The target is a cyanovirin-N domain-containing protein from Hypoxylaceae: MRLDIFILSPLATVLNASAIPRDISFANDSLVKAEDESYDCQGSIMCATVHVQACDIAVNSKLIRDDEPNYGSIGSGTPHRGACHGIGSDFGCAILIEGHPGCVRSGNDMWWDYQEIRHSGCHHCGHKYWRDGCATTIDYEPECDRIQ

The starting binder is a nanobody: QVQLQESGGGLVQAGGSLRLSCAASGRTSSIIVNGWFRKAPGKEREFVAAILSSNGAAYYADSVKGRFAFSRDNAKNTVYLQMNSLKPEDTAVYYCVAETPAPDPYSPHPYVFYWGQGTQVTVSS

Predicted structure:
Amino acid sequence: MRLDIFILSPLATVLNASAIPRDISFANDSLVKAEDESYDCQGSIMCATVHVQACDIAVNSKLIRDDEPNYGSIGSGTPHRGACHGIGSDFGCAILIEGHPGCVRSGNDMWWDYQEIRHSGCHHCGHKYWRDGCATTIDYEPECDRIQ
Amino acid sequence: QVQLQESGGGLVQAGGSLRLSCAASGRTSSIIVNGWFRKAPGKEREFVAAILSSNGAAYYADSVKGRFAFSRDNAKNTVYLQMNSLKPEDTAVYYCVAETPAPDPYSPHPYVFYWGQGTQVTVSS
């Protein structure tokens, strides 16, 4: 498995569409102070079968892309938990909010979380951990049709 | 809550076959995926195969497809990895693993993994 060097500099070229340009970085530290976050590339054993393309489809085609807190963990009271795209008849790749019931997130924030997870070096599954026990999760999902 | 014990490793010549066994005990009904991983000297641990408890479907790393077959015997709580057409590059310690749901529904880590102690497979040229 090759490490994806594209996780290199957040100063990369300006990306278009929904992507935030990372080539614009201010010299002072005021814009890069969100360092309480962490990442890993963990997930189900089945993540070895999960191709990034399915995850890309879940994230880019199925998330509701706005700034409203439409997504949250089980028990959060949000209308949605995440998005999923099927790979086989019964399973797929999901982007989900996990953690305690207070964990809520917008689809726009989740889209950025996914980019960060990939830039951290994850080829399959992974997490971005926010503050307070919350995570944006990319994982194998056996009940893909029931996500949302 | 789940204990795993591998067996069936050993020394074999290239082109030969071995069958690995992984016997599970404890709360075996909670297992949702069984897997095999392997660790060779100087390499990171790598995925070999997985089998779903729900329907018995098996999945393989590209390097072993067509040579290895993963199966399950529910009566014995045992999974098997049949390894055929073995190559020197298959030499490794093979670990079985069981994936179970985490007991805490609010955990951002929704799985608990149980690992066996490993069994050595050595393929001589």
């Amino acid at each position: 498995m090759r490490l994806d060097i594209f996780i290199l500099s957040p100063l990369a070229t300006v990306l278009n569409a929904s992507a935030i340009p990372r080539d614009i970085s201010f010299a002072n530290d005021s814009l890069v102070k969100a360092e309480d976050e962490s990442y890993d590339c963990q997930g189900s054993i089945m993540c070895a079968t999960v191709h990034v393309q399915a995850c890309d489809i879940a994230v880019n085609s199925k998330l509701i892309r706005d700034d409203e807190p439409n997504y949250g963990s089980i028990g959060s009271g949000t209308p949605h938990r995440g998005a999923c795209h099927g790979i086989g008849s019964d399973f797929g790749c999901a982007i989900l909010i996990e953690g305690h019931p207070g964990c809520v997130r917008s689809g726009n924030d989740m889209w950025w979380d996914y980019q960060e997870i990939r830039h951290s070096g994850c080829h399959h599954c992974g997490h971005k951990y926010w503050r307070d026990g919350c995570a944006t999760t990319i994982d194998y999902e056996p009940e893909c049709d029931r996500i949302q | 809550q789940v204990q795993l014990q591998e067996s069936g490793g050993g020394l074999v010549q290239a082109g030969g076959s071995l069958r690995l066994s992984c016997a599970a005990s404890g709360r075996t009904s909670s297992i949702i995926v069984n897997g095999w991983f392997r660790k060779a000297p100087g390499k990171e641990r790598e995925f070999v195969a997985a089998i779903l408890s729900s329907n018995g479907a098996a999945y393989y790393a590209d390097s072993v497809k067509g040579r290895f077959a993963f199966s399950r015997d529910n009566a014995k709580n045992t999974v098997y990895l049949q390894m055929n057409s073995l190559k020197p590059e298959d030499t490794a310690v093979y670990y079985c693993v069981a994936e179970t749901p985490a007991p805490d529904p609010y955990s951002p880590h929704p799985y608990v993994f149980y690992w066996g102690q490993g069994t050595q497979v050595t393929v001589s040229s």

Residues are numbered sequentially along each chain. At the site, the nanobody gathers hydrophobic side chains around the target's helical Ile45 and Met46, while its CDR3 loop reaches across strands bearing the target's Glu98, Tyr129 and Asp139. All structures and binding outcomes here are computational predictions, not assay results. Each variant is compared with the parent sequence, meaning the best design so far.

## Pro110 to Arg

The binder's Pro110 rests against the target's Glu98. Once it becomes Arg, the binder is predicted to hold the target more tightly, and this variant becomes the parent sequence.

Arg110 forms salt bridges with the target's Asp139 and Glu141 and a hydrogen bond to the Tyr140 backbone. The pose shifts and binder Tyr111 loses its hydrogen bond to Asp139, but placing a positive charge on this acidic patch probably outweighs that loss.

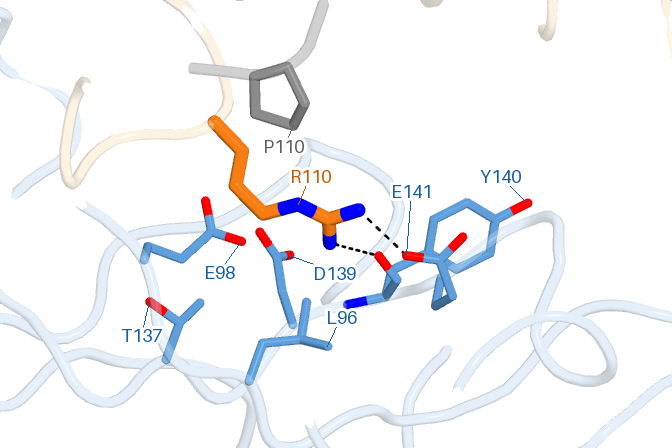
Pro110 (gray) to Arg (orange), with target residues including Glu98, Asp139 and Glu141 in blue. Dashes in these pictures mark polar contacts in a single prediction; the text counts only contacts that most of the models share.

## Pro108 to Thr

Binder Pro108 lies against the target's Tyr129 and Gly133. Changing it to Thr makes predicted binding about the same, so Pro stays.

Thr108 adds contacts with target Cys134 and Ala135 and a backbone hydrogen bond to His127. Binder Tyr106 loses its backbone bond to target His100, which may cancel the gain.

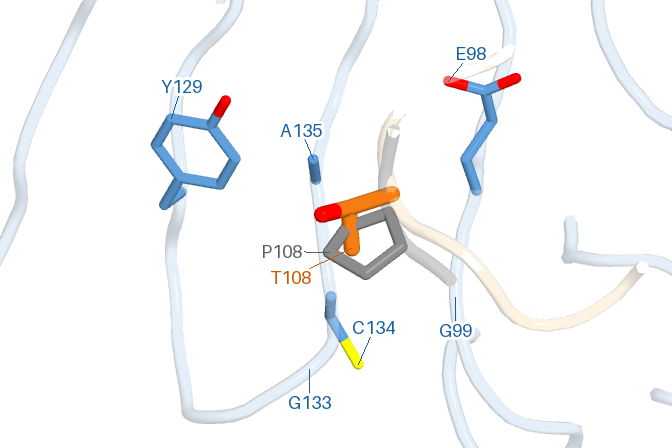
Pro108 to Thr beside target Tyr129, Gly133, Cys134 and Ala135.

## Ala50 to Ile

Ala50, in CDR2, only grazes the target's Ile45 and Met46. The Ile variant is expected to bind far less tightly than the parent sequence and is dropped.

Ile50 reaches Met46, but the pose shifts and CDR3 loses contacts with target His100 and Gly133. There is probably too little room beside the helix for a bulky, branched side chain.

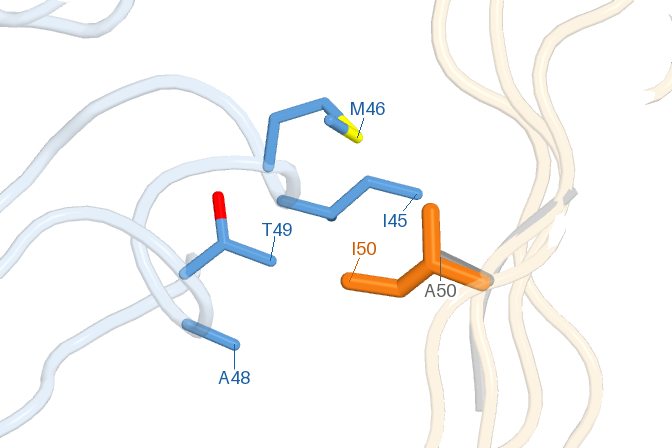
Ala50 to Ile near target Ile45 and Met46, with the old binder laid onto the new pose.

## Tyr111 to His

This mutation puts His in place of binder Tyr111, which touches the target's Ser44. The computed verdict is essentially unchanged binding, and Tyr is kept.

His111 hydrogen-bonds to target Asp139 and the Ser44 backbone, while binder Arg110 stops packing against Asp139. New hydrogen bonds replace bonds to water, which may be why they bring no net benefit.

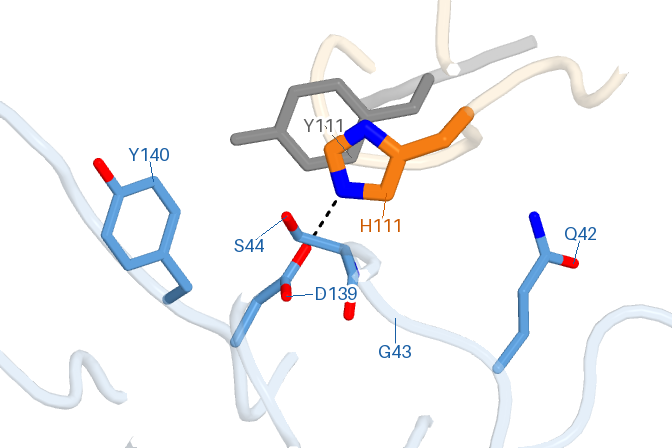
Tyr111 to His beside target Gly43, Ser44 and Asp139.

## Val33 to Pro and Ser107 to Ala

Val33 in CDR1 contacts the target's Ile45 and Met46, and Ser107 in CDR3 brushes its Glu98 and Gly99. With Pro and Ala in their places, the binder is predicted to bind more loosely, so neither is retained.

Ala107 settles against Glu98, but Pro33 has no lasting target contact and the pose moves. Lost packing on the helix is a plausible cause, though the mutations are not tested separately.

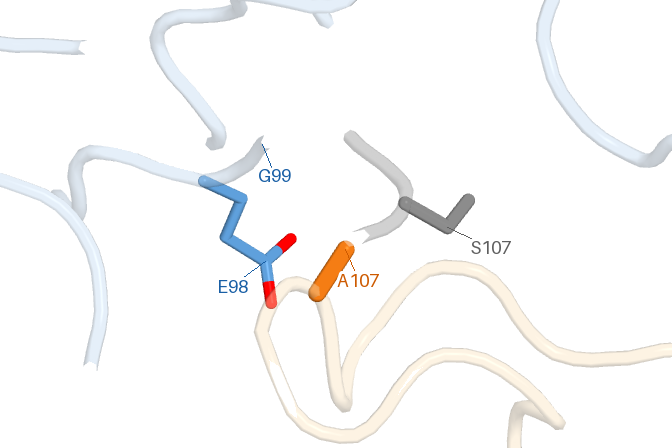
Ser107 to Ala near target Glu98 and Gly99, with the old binder laid onto the new pose.

## Val33 to Leu and Val97 to Ser

Both binder valines touch the target's Ile45, and Val33 also meets Met46. Replacing them with Leu and Ser makes modelled binding much weaker, and the parent sequence stands.

In a shifted pose, Leu33 contacts target Phe91 instead of the helix, and Ser97 finds no stable partner. Binder Leu52 also loses Met46. Together the mutations appear to dismantle the hydrophobic cradle around the helix.

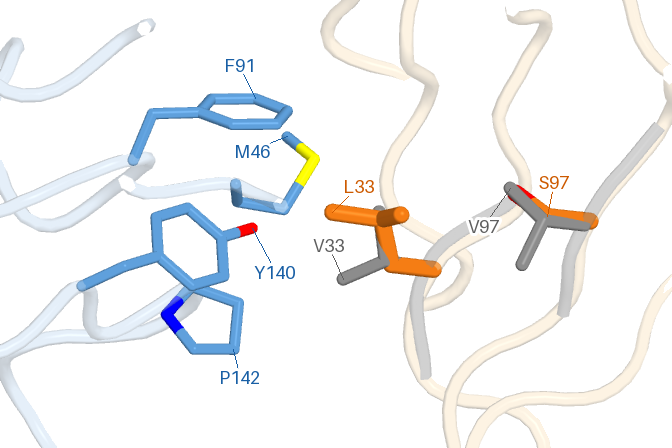
Val33 to Leu and Val97 to Ser with target Met46 and Phe91, the old binder laid onto the new pose.

## Tyr59 to Ser and Tyr106 to His

Tyr59 in CDR2 leans on the target's Met46 and Thr49, and Tyr106 in CDR3 on its His100 and Pro101. Taken as a pair, the mutations are expected to leave binding about as tight as before, and they are not carried forward.

His106 preserves the packing and the backbone hydrogen bond to His100, whereas Ser59 hardly reaches the helix. This suggests that neither tyrosine is essential.

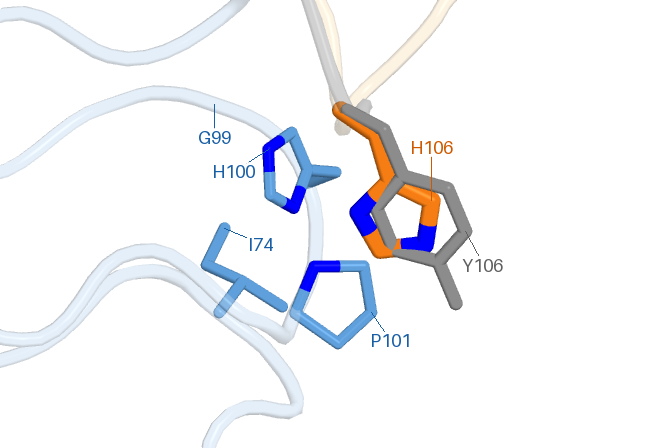
Tyr106 to His beside target Ile74, His100 and Pro101.

## Leu52 to Phe and Phe113 to Gly

Leu52 in CDR2 contacts target Met46, and Phe113 in CDR3 contacts target Ile45. For this pair the prediction is weakened binding, and both mutations are set aside.

Phe52 keeps Met46 and adds target Tyr140, but Gly113 has no side chain to cover Ile45. That gap, or glycine's flexibility, may be responsible, although a cost from Phe52 cannot be excluded.

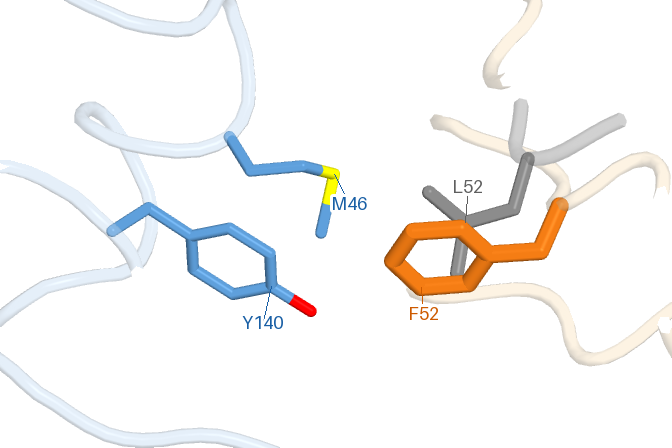
Leu52 to Phe beside target Met46 and Tyr140.

## Glu99 to Ser and Pro108 to Ser

Binder Glu99 hydrogen-bonds to the target's Ser44 and the backbone of Ile45, while Pro108 touches target Tyr129 and Gly133. Once both become Ser, the binder is predicted to bind far more loosely, and the variant is discarded.

Ser99 still touches Ile45 but makes neither hydrogen bond, and binder Phe37 loses Ile45. Ser108 retains only Tyr129. Ser is probably too short to replace Glu99, though both mutations may contribute.

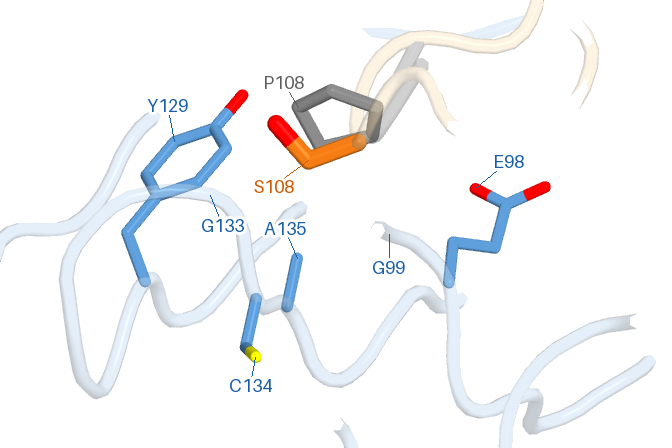
Pro108 to Ser beside target Tyr129 and Gly133.

## Ala102 to Arg and His109 to Gln

In CDR3, Ala102 has no persistent target contact, while His109 packs against and hydrogen-bonds to target Tyr129. Introducing Arg and Gln makes predicted binding stronger, and both enter the parent sequence.

Gln109 keeps the same interactions, and Arg102 has no stable partner. Elsewhere, binder Pro108 gains target Cys134, and Arg110 loses its packing against target Asp139. These contacts do not explain the improvement.

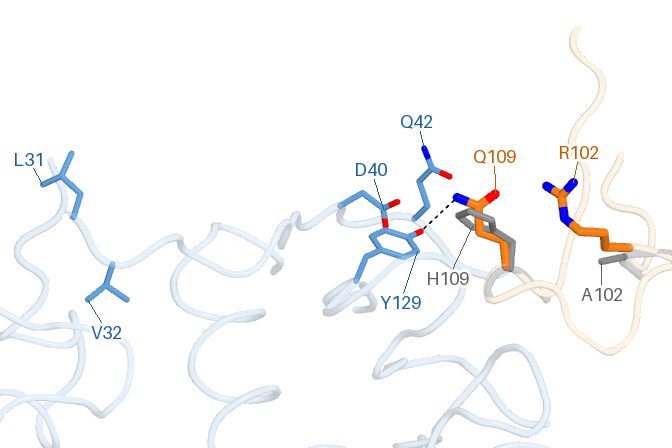
His109 to Gln and Ala102 to Arg, with target Asp40, Gln42 and Tyr129.

## Val112 to Thr

Val112 in CDR3 makes no sustained contact with the target. Taken alone, the Thr variant is expected to bind about as tightly as the parent sequence, which stays as it is.

Thr112 also stays clear of the target, which likely explains the tolerance. Binder Arg102 now forms a salt bridge with target Glu98 but also approaches the like charge of target Arg81.

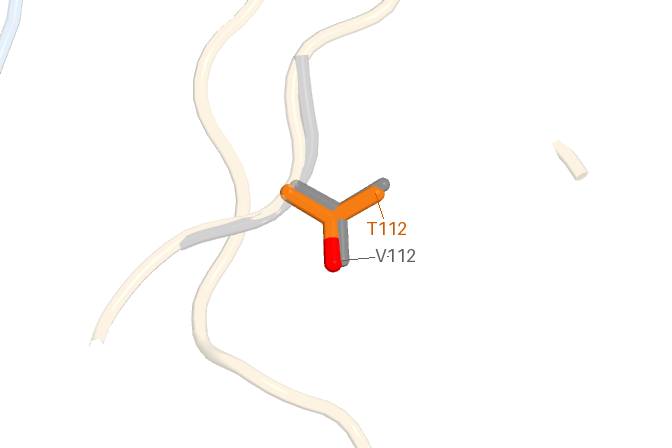
Val112 to Thr, with no target residue close enough to draw.

## Glu99 to Ile

Here Ile replaces binder Glu99, the hydrogen-bonding partner of target Ser44 and Ile45. The computed result is greatly weakened binding, so Glu remains.

The variant cannot be placed on the target reliably, so its contacts are unknown. An Ile side chain cannot form hydrogen bonds, which supports the inference that Glu99 is a polar anchor at the start of the helix.

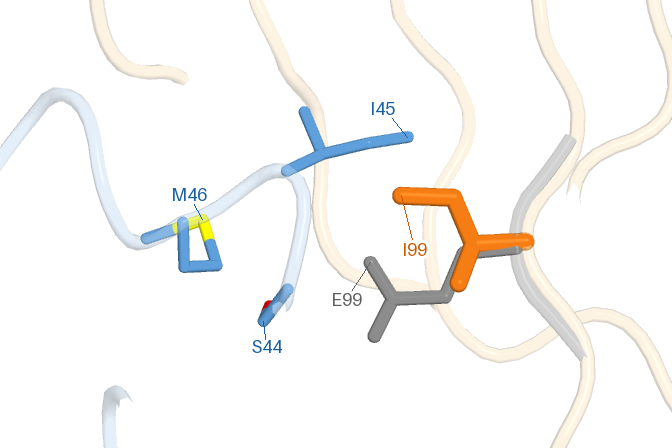
Glu99 to Ile near target Ser44, Ile45 and Met46, with the variant laid onto the earlier pose.

## Pro108 to Val and Phe113 to Lys

Binder Pro108 touches the target's Tyr129, Gly133 and Cys134, and Phe113 covers target Ile45. Once Val and Lys are in place, the binder is predicted to bind more tightly, and both join the parent sequence.

Val108 nestles among target Glu98, His127, Tyr129 and Ala135. Lys113 keeps the Ile45 contact that Gly lost and adds a hydrogen bond to the target's Gly43 backbone. Binder Arg102 pairs with Glu98, while Arg110 gives up its salt bridge to target Asp139. Either the new packing or the new polar contacts could account for the gain.

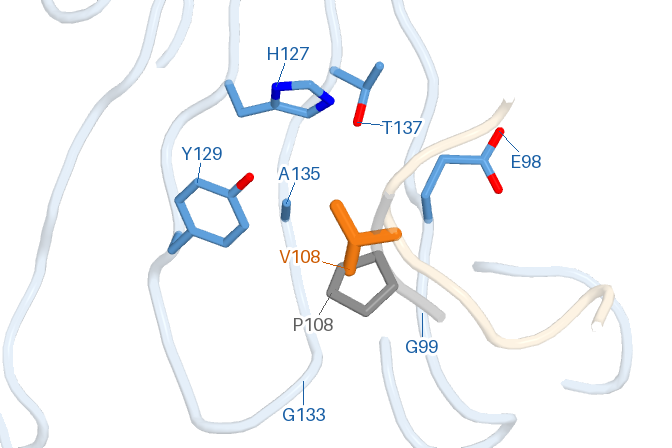
Pro108 to Val among target Glu98, His127, Tyr129 and Ala135.

## Pro105 to Asn and Arg110 to Tyr

Binder Pro105 sits against target Ile74, while Arg110 now forms salt bridges with target Glu98 and Glu141 and bonds to the Tyr140 backbone. Changing them to Asn and Tyr makes modelled binding far weaker, and neither is kept.

Asn105 still meets Ile74, but Tyr110 only skims target Arg81 and Glu98. Losing the salt bridges probably matters, and removing the proline may add to the cost.

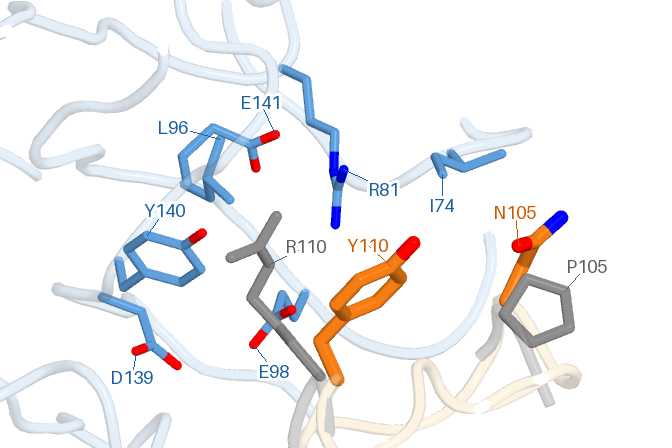
Arg110 to Tyr and Pro105 to Asn, with target Ile74, Arg81, Glu98 and Glu141.

## Glu99 to Tyr

Binder Glu99 still holds target Ser44 and the Ile45 backbone. On its own, the mutation to Tyr is expected to loosen binding greatly, and it is rejected.

No dependable pose emerges. Tyr can hydrogen-bond, but its bulky, neutral side chain presumably cannot reproduce the geometry or charge of a carboxylate.

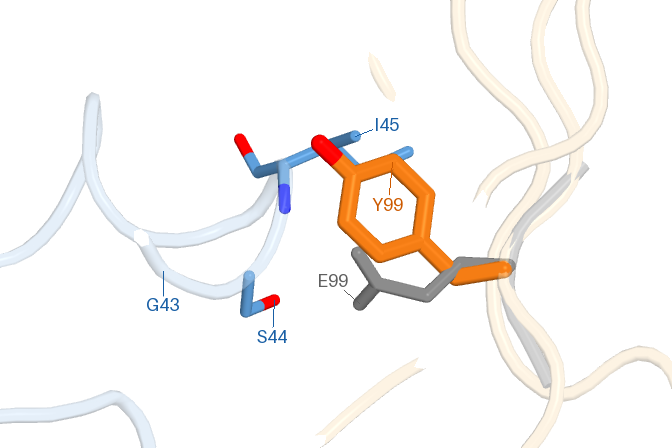
Glu99 to Tyr near target Gly43, Ser44 and Ile45, with the variant laid onto the earlier pose.

## Pro105 to Thr

This mutation replaces binder Pro105, which contacts target Ile74, with Thr. The prediction is weakened binding relative to the parent sequence, so Pro stays.

Thr105 still touches Ile74, but binder Arg102 is no longer close to target Arg81 and loses its salt bridge with target Glu98. Proline's rigid ring may help hold CDR3 in a suitable shape.

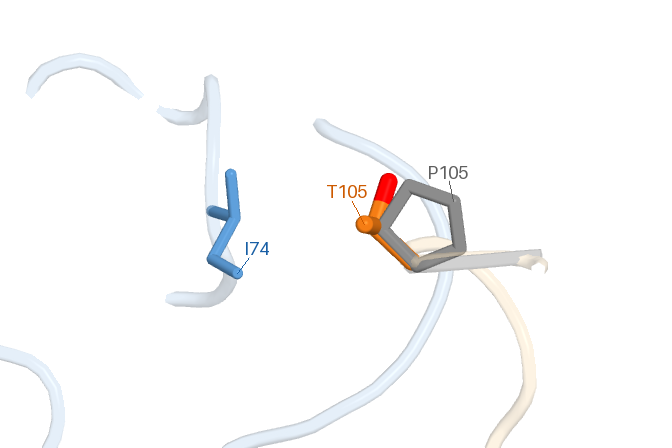
Pro105 to Thr beside target Ile74.

## The resulting design

The best design carries Ala102 to Arg, Pro108 to Val, His109 to Gln, Pro110 to Arg and Phe113 to Lys, all in CDR3. It is predicted to bind far better than the starting nanobody, with a confidently modelled interface.

Its sequence is: QVQLQESGGGLVQAGGSLRLSCAASGRTSSIIVNGWFRKAPGKEREFVAAILSSNGAAYYADSVKGRFAFSRDNAKNTVYLQMNSLKPEDTAVYYCVAETPRPDPYSVQRYVKYWGQGTQVTVSS

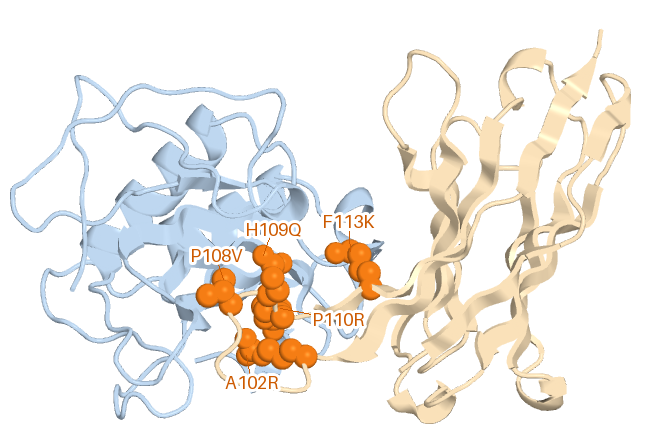
The final complex, with the target pale blue, the binder pale orange and the mutated side chains as orange spheres.

At the target's helix, the predictions favor a close hydrophobic fit around Ile45 and Met46, supplied by binder Val33, Phe37, Leu52 and Val97, with a small residue at position 50. They favor Glu at binder position 99 for its hydrogen bonds to target Ser44 and Ile45, and a side chain at 113 long enough to reach Ile45.

Across the target's strands, they favor binder Arg110 facing acidic Glu98 and Glu141, with Pro105 retained in the loop. Binder Val108 for packing and Gln109 for a hydrogen bond suit the area around target Tyr129, though their predicted benefit appears only alongside Lys113 and Arg102, respectively.

The predictions argue against replacing binder Glu99, crowding position 50, stripping away the packing on target Ile45, or removing the charge at binder position 110. Extra contacts alone are not enough, since several variants add them with no predicted gain.